# Tuning a nanobody against a plant short-chain dehydrogenase/reductase

The starting design is a 116-residue nanobody, modelled with all three binding loops (CDRs) against a short-chain dehydrogenase/reductase family protein from Pentapetalae. Every structure here is a prediction, and every effect reflects a computed assessment of the interface, not a measurement.

Target: MENNPRSSSSLPLAGRVAIVTGATRGMGREIAIHLHSLGARVTINYVSSSSKAELLVQELNDSSQPKSAIAVRADVSDPDEINNLFDQTEQEFGSKVHIVVNCAGVLDPKYPSLSETTLEDFDKTFTINTRGSFLCCKEAAKRVMRGGGGRIIMMSTSMVGGLAPGYGVYAASKAAVETMVKVLAKELKGSRITANCVAPGPVATEMFFAGKSDEMVKICLQGLVLWGGSVSQRILPRLLGFWPVMVGNGSMVKLLEPMEALLSRK

Starting nanobody: QLQLVESGGGLVQAGGSMRLSCAASGSIYGSPFGWHRQAPGKQRELVAAIVDDRTKYDDSVKGRFTISRDNTKNTVYLQMNSLKVEDTAVYYCAREAVDVNGDIYWGQGTQVTVSS

Predicted starting complex, target first:
């Protein structure tokens, strides 16, 4: 049994190439590890934490999966660095990109009211969260493999629906991302590429149910990537249910329909 | 610049009560908060959590501790009743960032000592 333990060639994402931005910690790190465990070759993007990125790459490039991960520095707000991120990924793996997950982002830890937010903090938030997501979408739309079940995933926040005080500029920056992704999904019609946002909920509740939260992330990503070139309407509501968009004060979880279905209704 | 300031700790006899406060420098609305504790030589553990109107408690404190918040004062509270010697620990207020980075912002902690 030459494939025991599990060979990467038998795995759901064998032969696929993924870019994960902001991949050295938090959700981006967990997504990168999960995609790799499913057989994908993964580019670990970082900005400032080169040692964390290289350590993660060493952990992923074990003897059973050599050369399955690389680290590439890129500030997502810089168009040349985004272009190089895709170039390095394609060059090192000898393949076009199939999956792009943008987890790079910033949140002002002071939680200022809208009237107290400085122009500097506003610009920093929009430069990384909104301009950065735009540049990722722009490059992914040009470079993700067409016809092969490509996936473009941008991280939003439950605060777009939650509208909590202290999150004004952050939520606005992510609402702009959601709108851009909705438009991109229409533009990608016929390409076999889907574009979606994921809106993570509060992590403290996840830490209280830690194993459950980690399993929910894995189930959502596993379902999304196992369906490869197609996401049925029956599966997508379950995926969005694990990553709720908070509406109002966080008391209601609205399941987002697939972007294709949303576009056809209105 | 310190974002969370705990207060209200001190010495109390077993069976007594104490209320901890966590003053936040910005709005607490919509943010998840937790009280954690760390006894000497032990790992930090979650005691209670609150987000909006939902609360959760560790089994060891359920029925004795109550977490609450005041959005107008940007303050989270932990009311501790029927205190036991094993509740002795440094208590930390924590705020969870609602983003993909998973950041947790900690206060400096306040000591609670329960004497027999």
């Amino acid at each position: 049994m030459e494939n025991n333990p599990r060979s990467s060639s038998s795995l759901p994402l064998a032969g696929r190439v993924a870019i994960v931005t902001g991949a050295t910690r938090g959700m981006g790190r967990e997504i990168a590890i999960h995609l790799h465990s499913l057989g994908a070759r993964v580019t670990i993007n970082y900005v400032s934490s080169s040692s964390k990125a290289e350590l993660l790459v060493q952990e992923l490039n074990d003897s059973s999966q050599p050369k399955s991960a690389i680290a590439v520095r890129a500030d997502v707000s810089d168009p040349d660095e985004i272009n190089n991120l895709f170039d390095q990924t394609e060059q090192e793996f000898g393949s076009k990109v199939h999956i792009v997950v943008n987890c790079a982002g910033v949140l002002d830890p002071k939680y200022p009211s809208l009237s107290e937010t400085t122009l500097e903090d506003f610009d920093k938030t929009f430069t990384i969260n909104t301009r950065g997501s735009f540049l990722c979408c722009k490059e992914a739309a040009k470079r993700v493999m067409r016809g092969g079940g490509g996936r473009i995933i941008m991280m939003s926040t439950s605060m777009v629906g939650g509208l909590a005080p202290g999150y004004g500029v952050y939520a606005a920056s992510k609402a702009a991302v959601e709108t851009m992704v909705k438009v991109l999904a229409k533009e990608l019609k016929g390409s076999r590429i889907t574009a979606n946002c994921v809106a993570p909920g509060p992590v403290a509740t996840e830490m209280f149910f830690a194993g459950k939260s980690d399993e929910m992330v894995k189930i959502c990503l596993q379902g999304l990537v196992l369906w490869g070139g197609s996401v049925s309407q029956r599966i997508l509501p379950r995926l969005l249910g694990f990553w709720p968009v908070m509406v109002g004060n966080g008391s209601m979880v609205k399941l987002l329909e697939p972007m294709e279905a949303l576009l056809s209704r209105k | 610049q310190l974002q969370l300031v705990e207060s209200g700790g001190g010495l109390v006899q077993a069976g007594g009560s104490m209320r901890l406060s966590c003053a936040a420098s910005g709005s607490i609305y919509g943010s998840p908060f937790g009280w954690h504790r760390q006894a000497p030589g032990k790992q930090r553990e979650l005691v209670a959590a609150i987000v909006d109107d939902r609360t959760k408690y560790d089994d060891s404190v359920k029925g004795r501790f109550t977490i609450s918040r005041d959005n107008t004062k940007n303050t989270v509270y932990l009311q501790m009743n029927s205190l036991k010697v094993e509740d002795t620990a440094v208590y930390y207020c924590a705020r969870e960032a609602v983003d993909v980075n998973g950041d947790i912002y900690w206060g400096q902690g306040t000591q609670v000592t329960v004497s027999s």

Numbering runs sequentially along each chain, without an antibody scheme. In the binder's CDR1, Ser27 and Tyr29 rest on target Pro165, Ser31 hydrogen-bonds to target Tyr167, and Pro32 meets target Pro202. CDR2 lays Lys56 against target Phe208. CDR3 makes the broadest contact: Arg95 leans on target Tyr111, Val100 nestles among target Met27, Cys103 and Met155, and Asp103 forms a salt bridge with target Arg25.

All substitutions are in the binder, and each variant is built from and compared with the best design so far.

1. Glu96Asp, in CDR3, is computed to be unfavorable. Glu96 lies against target Val203, but the variant cannot be placed reliably. Aspartate keeps the charge and is one carbon shorter, so lost reach may be the problem.

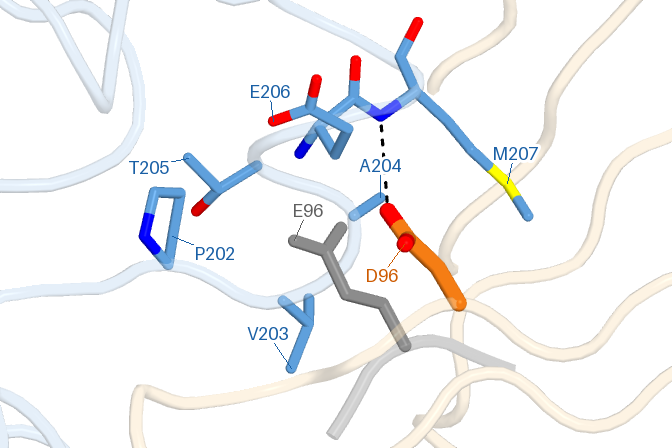
Glu96Asp near target Val203 and Met207, with the old side chain gray, the new one orange and target residues blue. These views use one predicted model apiece and draw its polar contacts as dashes; only those that persist from model to model count as bonds in the text.

2. Lys56Tyr, in CDR2, is computed to be unfavorable. Lysine's flexible chain rests on target Phe208. An aromatic ring might seem a natural partner there, yet no dependable pose emerges to show what goes amiss.

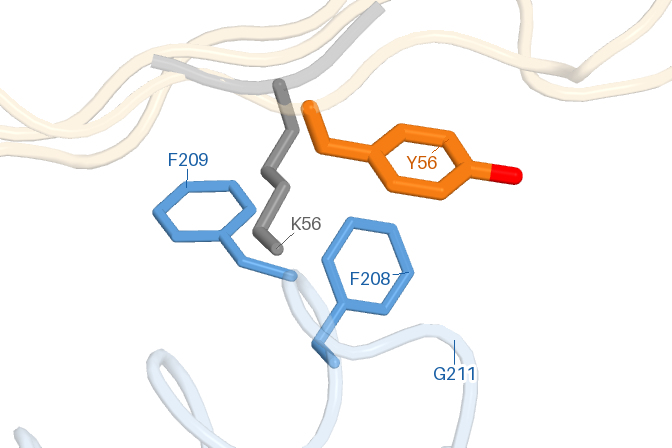
Lys56Tyr beside target Phe208 and Phe209.

3. Gly30Phe, in CDR1, is computed to be favorable and is carried forward. Glycine only grazes target Met159, whereas phenylalanine settles against target Met159, Ala164 and Pro202. Covering this nonpolar patch probably outweighs binder Val98 losing its contact with the same methionine.

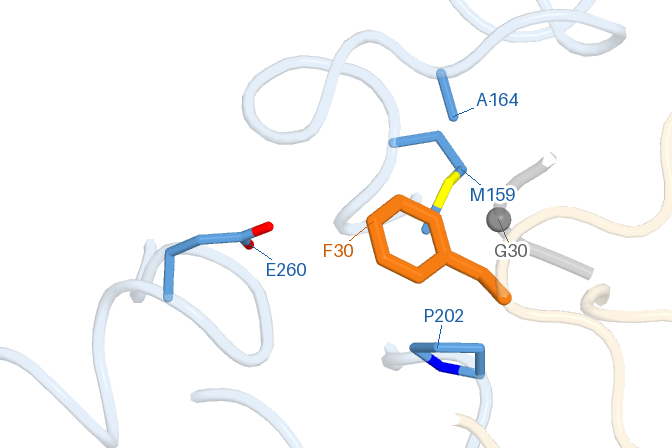
Gly30Phe with target Met159, Ala164 and Pro202.

4. Together, Phe33Leu, Ile50Val and Arg95Lys, one in each loop, are computed to be unfavorable. Positions 33 and 50 still just brush target Met207 and Phe208, respectively. Lys95 stays on target Tyr111 and adds a hydrogen bond, but binder Ser27 leaves target Pro165 for that tyrosine, and binder Glu96 loses target Met207. These mixed changes single out no culprit.

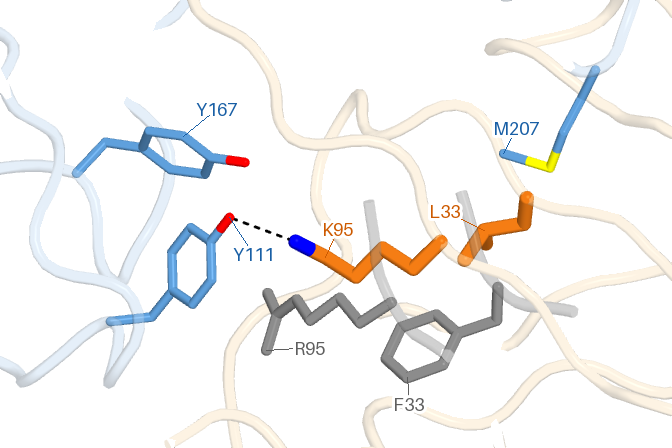
Arg95Lys and Phe33Leu with target Tyr111, Tyr167 and Met207.

5. The CDR3 pair Arg95Leu and Asp103Gln is computed to be strongly unfavorable. It replaces the arginine lying on target Tyr111 and removes the charge that pairs with target Arg25. Either could matter, and the variant has no trustworthy pose to inspect.

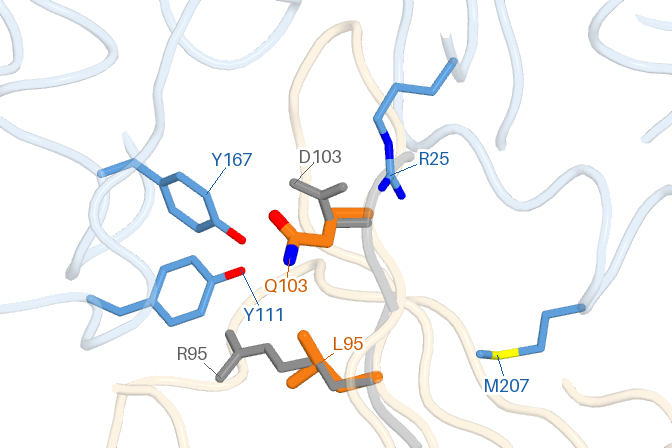
Arg95Leu and Asp103Gln with target Arg25 and Tyr111.

6. Val100Ala with Tyr105Gln, both in CDR3, is computed to be favorable, and both are kept. Alanine retains target Met155 but gives up valine's other contacts, including a backbone hydrogen bond to target Met27. Gln105 hydrogen-bonds to the backbone of target Pro109, where tyrosine simply packed. The pose shifts, and binder Asp99 gains hydrogen bonds to target Thr157 and Tyr170. This reseating may explain the gain, though neither substitution can claim it alone.

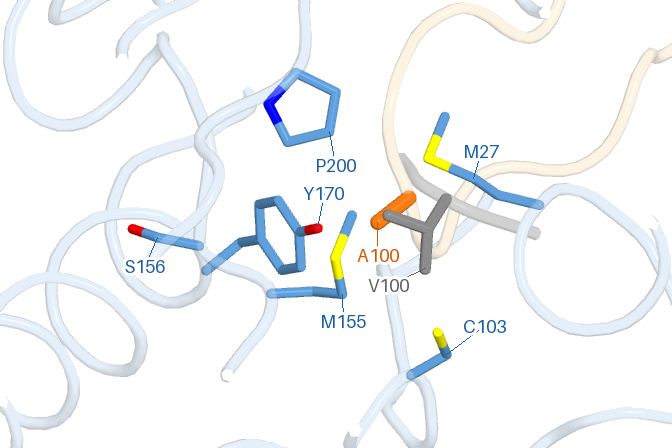
Val100Ala among target Met27, Cys103 and Met155.

7. Combining Phe30Tyr and Val98Pro is computed to be strongly unfavorable. Beforehand, Phe30 touches target Ala164, while Val98 sits on target Gly201 and Pro202 and shares a backbone hydrogen bond with that glycine. The new placement is uncertain. Proline may distort CDR3, or tyrosine's hydroxyl may suit the nonpolar patch poorly.

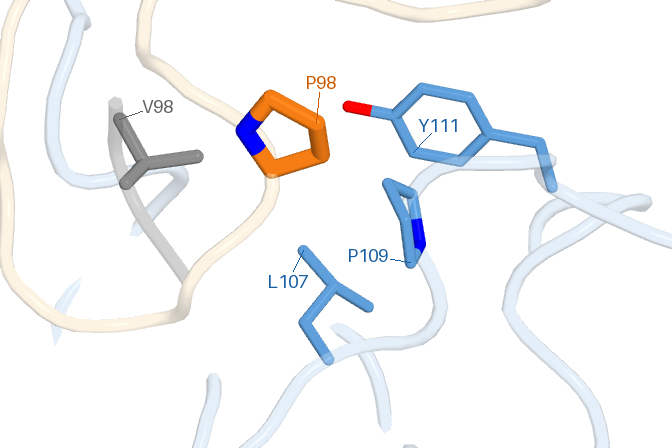
Val98Pro near target Leu107, Pro109 and Tyr111, with the old binder overlaid on the new pose.

8. Lys56Tyr, Arg95Tyr and Gly102Gln are computed to be unfavorable as a set. The tyrosines preserve contacts with target Phe209 and Tyr111, respectively, and Tyr95 adds a hydrogen bond. Gln102, in CDR3, only skims target Gly26 and Leu107. The binder adopts a different pose, and these local contacts do not explain the decline.

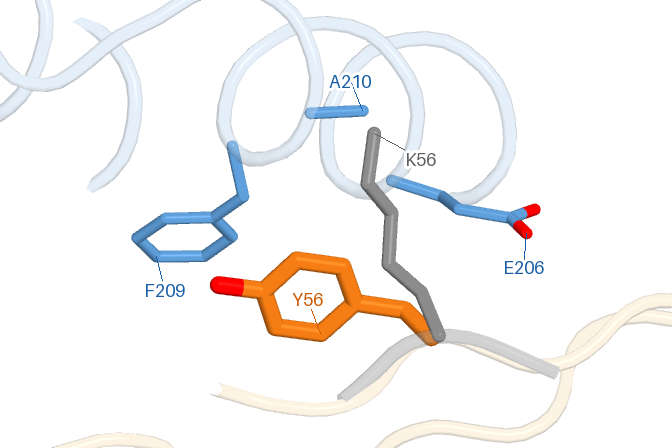
Lys56Tyr near target Glu206, Phe209 and Ala210, with the old binder overlaid on the new pose.

9. For Lys56Leu plus Val98Asp, the computed effect is strongly unfavorable. The original residues contact target Phe209 and the target's Gly201–Pro202 stretch, respectively, and the variant finds no convincing pose. Putting a charge in valine's largely nonpolar seat is one plausible cost.

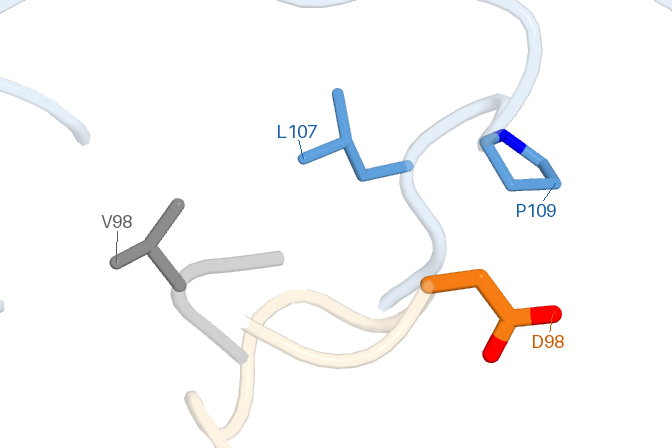
Val98Asp near target Leu107 and Pro109, with the old binder overlaid on the new pose.

10. Ser31Thr, in CDR1, is computed to be about neutral and is not kept. Serine by now hardly reaches target Tyr167; threonine hydrogen-bonds to it and also touches target Tyr111. However, the pose shifts and binder Asp99 loses its hydrogen bonds to target Thr157 and Tyr170, so gains and losses may cancel.

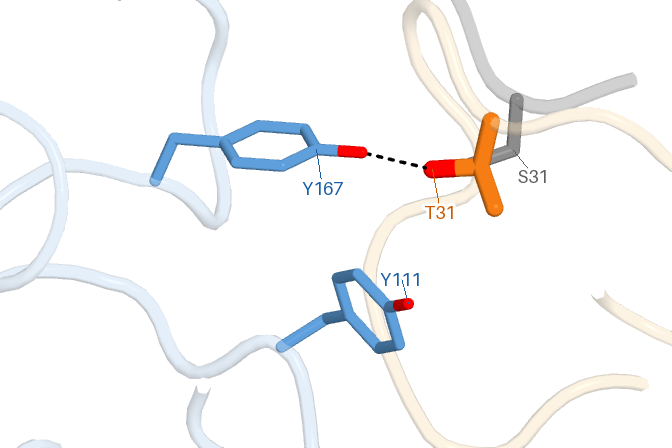
Ser31Thr beside target Tyr111 and Tyr167.

11. The trio Ser31Trp, Arg95Trp and Asn101Lys is computed to be strongly unfavorable. Asn101, in CDR3, hydrogen-bonds to target Tyr170, Lys174 and the Cys103 backbone. A lysine there could repel target Lys174, and two tryptophans could crowd the target's tyrosines, but without a reliable pose both ideas remain conjecture.

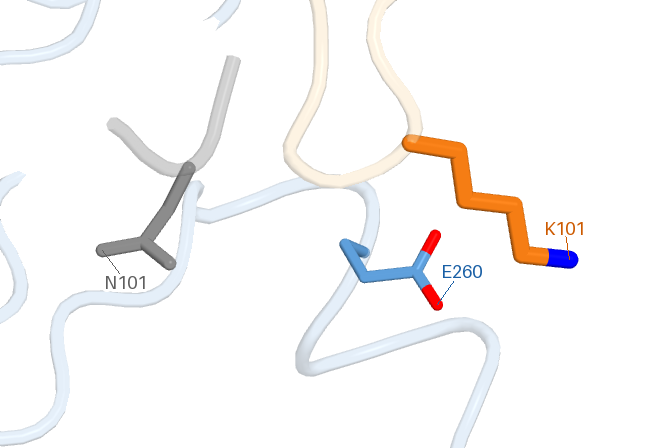
Asn101Lys near target Glu260, with the old binder overlaid on the new pose.

12. Ser31Thr, Glu96Tyr and Ala97Ser are computed to be favorable together, and all are carried forward. Thr31 again engages target Tyr111 and Tyr167. In CDR3, Tyr96 lies on target Phe209 where glutamate met target Phe208, and Ser97 makes glancing contacts where alanine had no steady partner. As the pose shifts, binder Val51 reaches target Pro202 and binder Val98 regains target Met159. Since Ser31Thr alone is neutral, the gain probably needs at least one CDR3 change, perhaps the aromatic pairing.

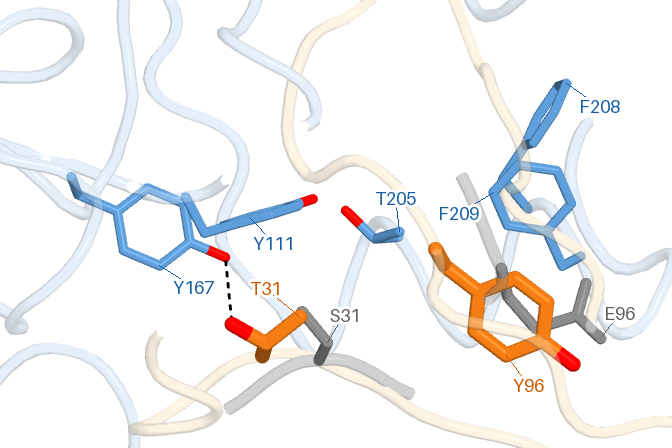
Glu96Tyr and Ser31Thr with target Tyr111, Tyr167, Phe208 and Phe209.

13. Pairing Thr31Leu with Arg95Met is computed to be strongly unfavorable. Leucine touches target Tyr111 and Tyr167 but lacks the hydroxyl for threonine's hydrogen bond, and methionine keeps little of arginine's contact with target Tyr111. The binder shifts, taking its Ser27 off target Pro165. Hydrophobic bulk alone seems a poor match for these tyrosines.

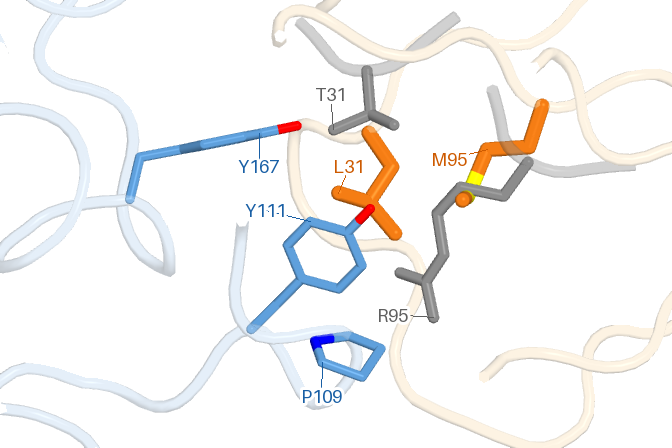
Thr31Leu and Arg95Met with target Pro109, Tyr111 and Tyr167.

14. With Asp52Gly, Arg95Tyr and Tyr96Pro, the computed result is strongly unfavorable. Asp52, in CDR2, has no consistent partner, while Arg95 and Tyr96 rest on target Tyr111 and Phe209. Proline removes an aromatic ring and constrains the backbone, which may contribute, but the pose is too uncertain to tell.

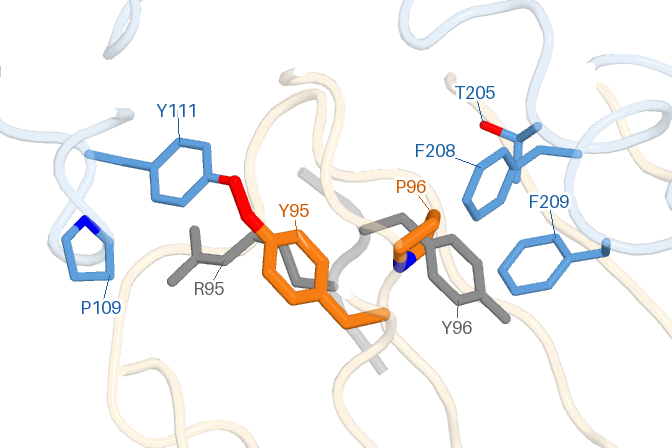
Tyr96Pro and Arg95Tyr with target Tyr111, Phe208 and Phe209.

15. Tyr29Gly alongside Lys56Tyr is computed to be strongly unfavorable. Lys56 touches target Glu206 and sits near the like charge of target Lys212; tyrosine removes that pairing and contacts target Phe209 and Ala210. In the shifted pose, however, binder positions 29 and 27 both let go of target Pro165, which may outweigh any electrostatic relief.

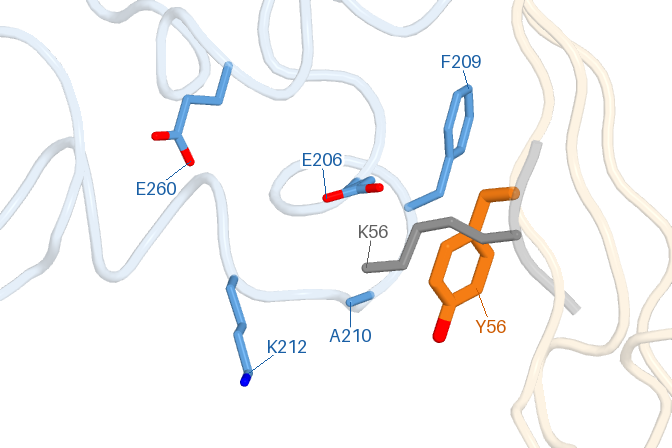
Lys56Tyr with target Glu206, Phe209, Ala210 and Lys212.

16. Pro32Asn, in CDR1, is computed to be strongly unfavorable. Proline contacts target Pro202 and Thr205, and asparagine keeps only the former. The pose shifts, and binder Ser27 and Tyr29 lose target Pro165, suggesting that proline's rigid ring helps position the whole loop.

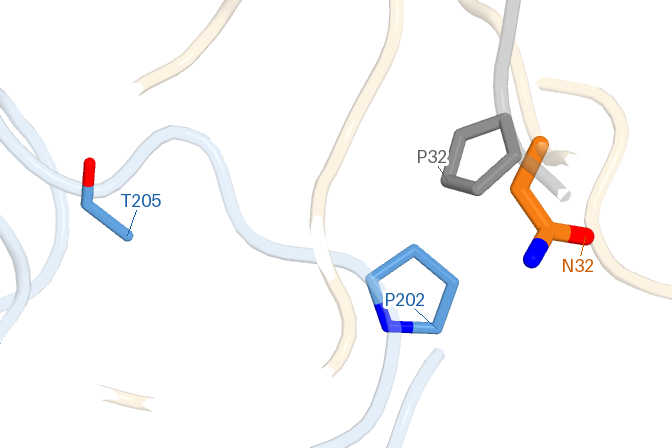
Pro32Asn beside target Pro202 and Thr205.

The best design overall is variant 12, carrying Gly30Phe, Ser31Thr, Glu96Tyr, Ala97Ser, Val100Ala and Tyr105Gln. It is computed to be far more favorable than the start, with moderate confidence in its predicted interface.

Final nanobody: QLQLVESGGGLVQAGGSMRLSCAASGSIYFTPFGWHRQAPGKQRELVAAIVDDRTKYDDSVKGRFTISRDNTKNTVYLQMNSLKVEDTAVYYCARYSVDANGDIQWGQGTQVTVSS

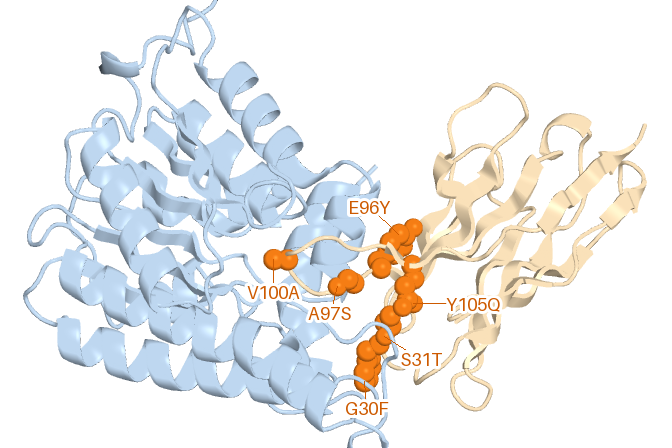
The final complex, with the target pale blue, the binder pale orange and side chains that differ from the start as orange spheres.

So what does this target want? In CDR1, the predictions favor phenylalanine over glycine at 30, against target Ala164, and proline at 32, against target Pro202 and Thr205. Single substitutions support both. The favored arrangement also keeps binder Ser27 and Tyr29 on target Pro165, with a small hydroxyl-bearing residue at 31 near target Tyr167.

In CDR3, the evidence comes mostly from combined substitutions. The predictions favor arginine at 95 on target Tyr111, an aromatic ring at 96 on target Phe209, nonpolar valine at 98, and a hydrogen-bonding glutamine at 105. Small alanine suffices at 100, where the final model restores the backbone hydrogen bond to target Met27. Polar contacts complete the site: binder Asp99 and Asp103 form salt bridges with target Lys174 and Arg25, and binder Asn101 hydrogen-bonds to the backbone of target Gly105.

The predictions argue against replacing binder Pro32, Lys56 or Arg95, although Arg95 is never changed alone. They also disfavor combinations that put proline into CDR3, add charge at 98 or 101, or remove it at 103. A new local contact is best judged alongside what the rest of the binder loses to make it.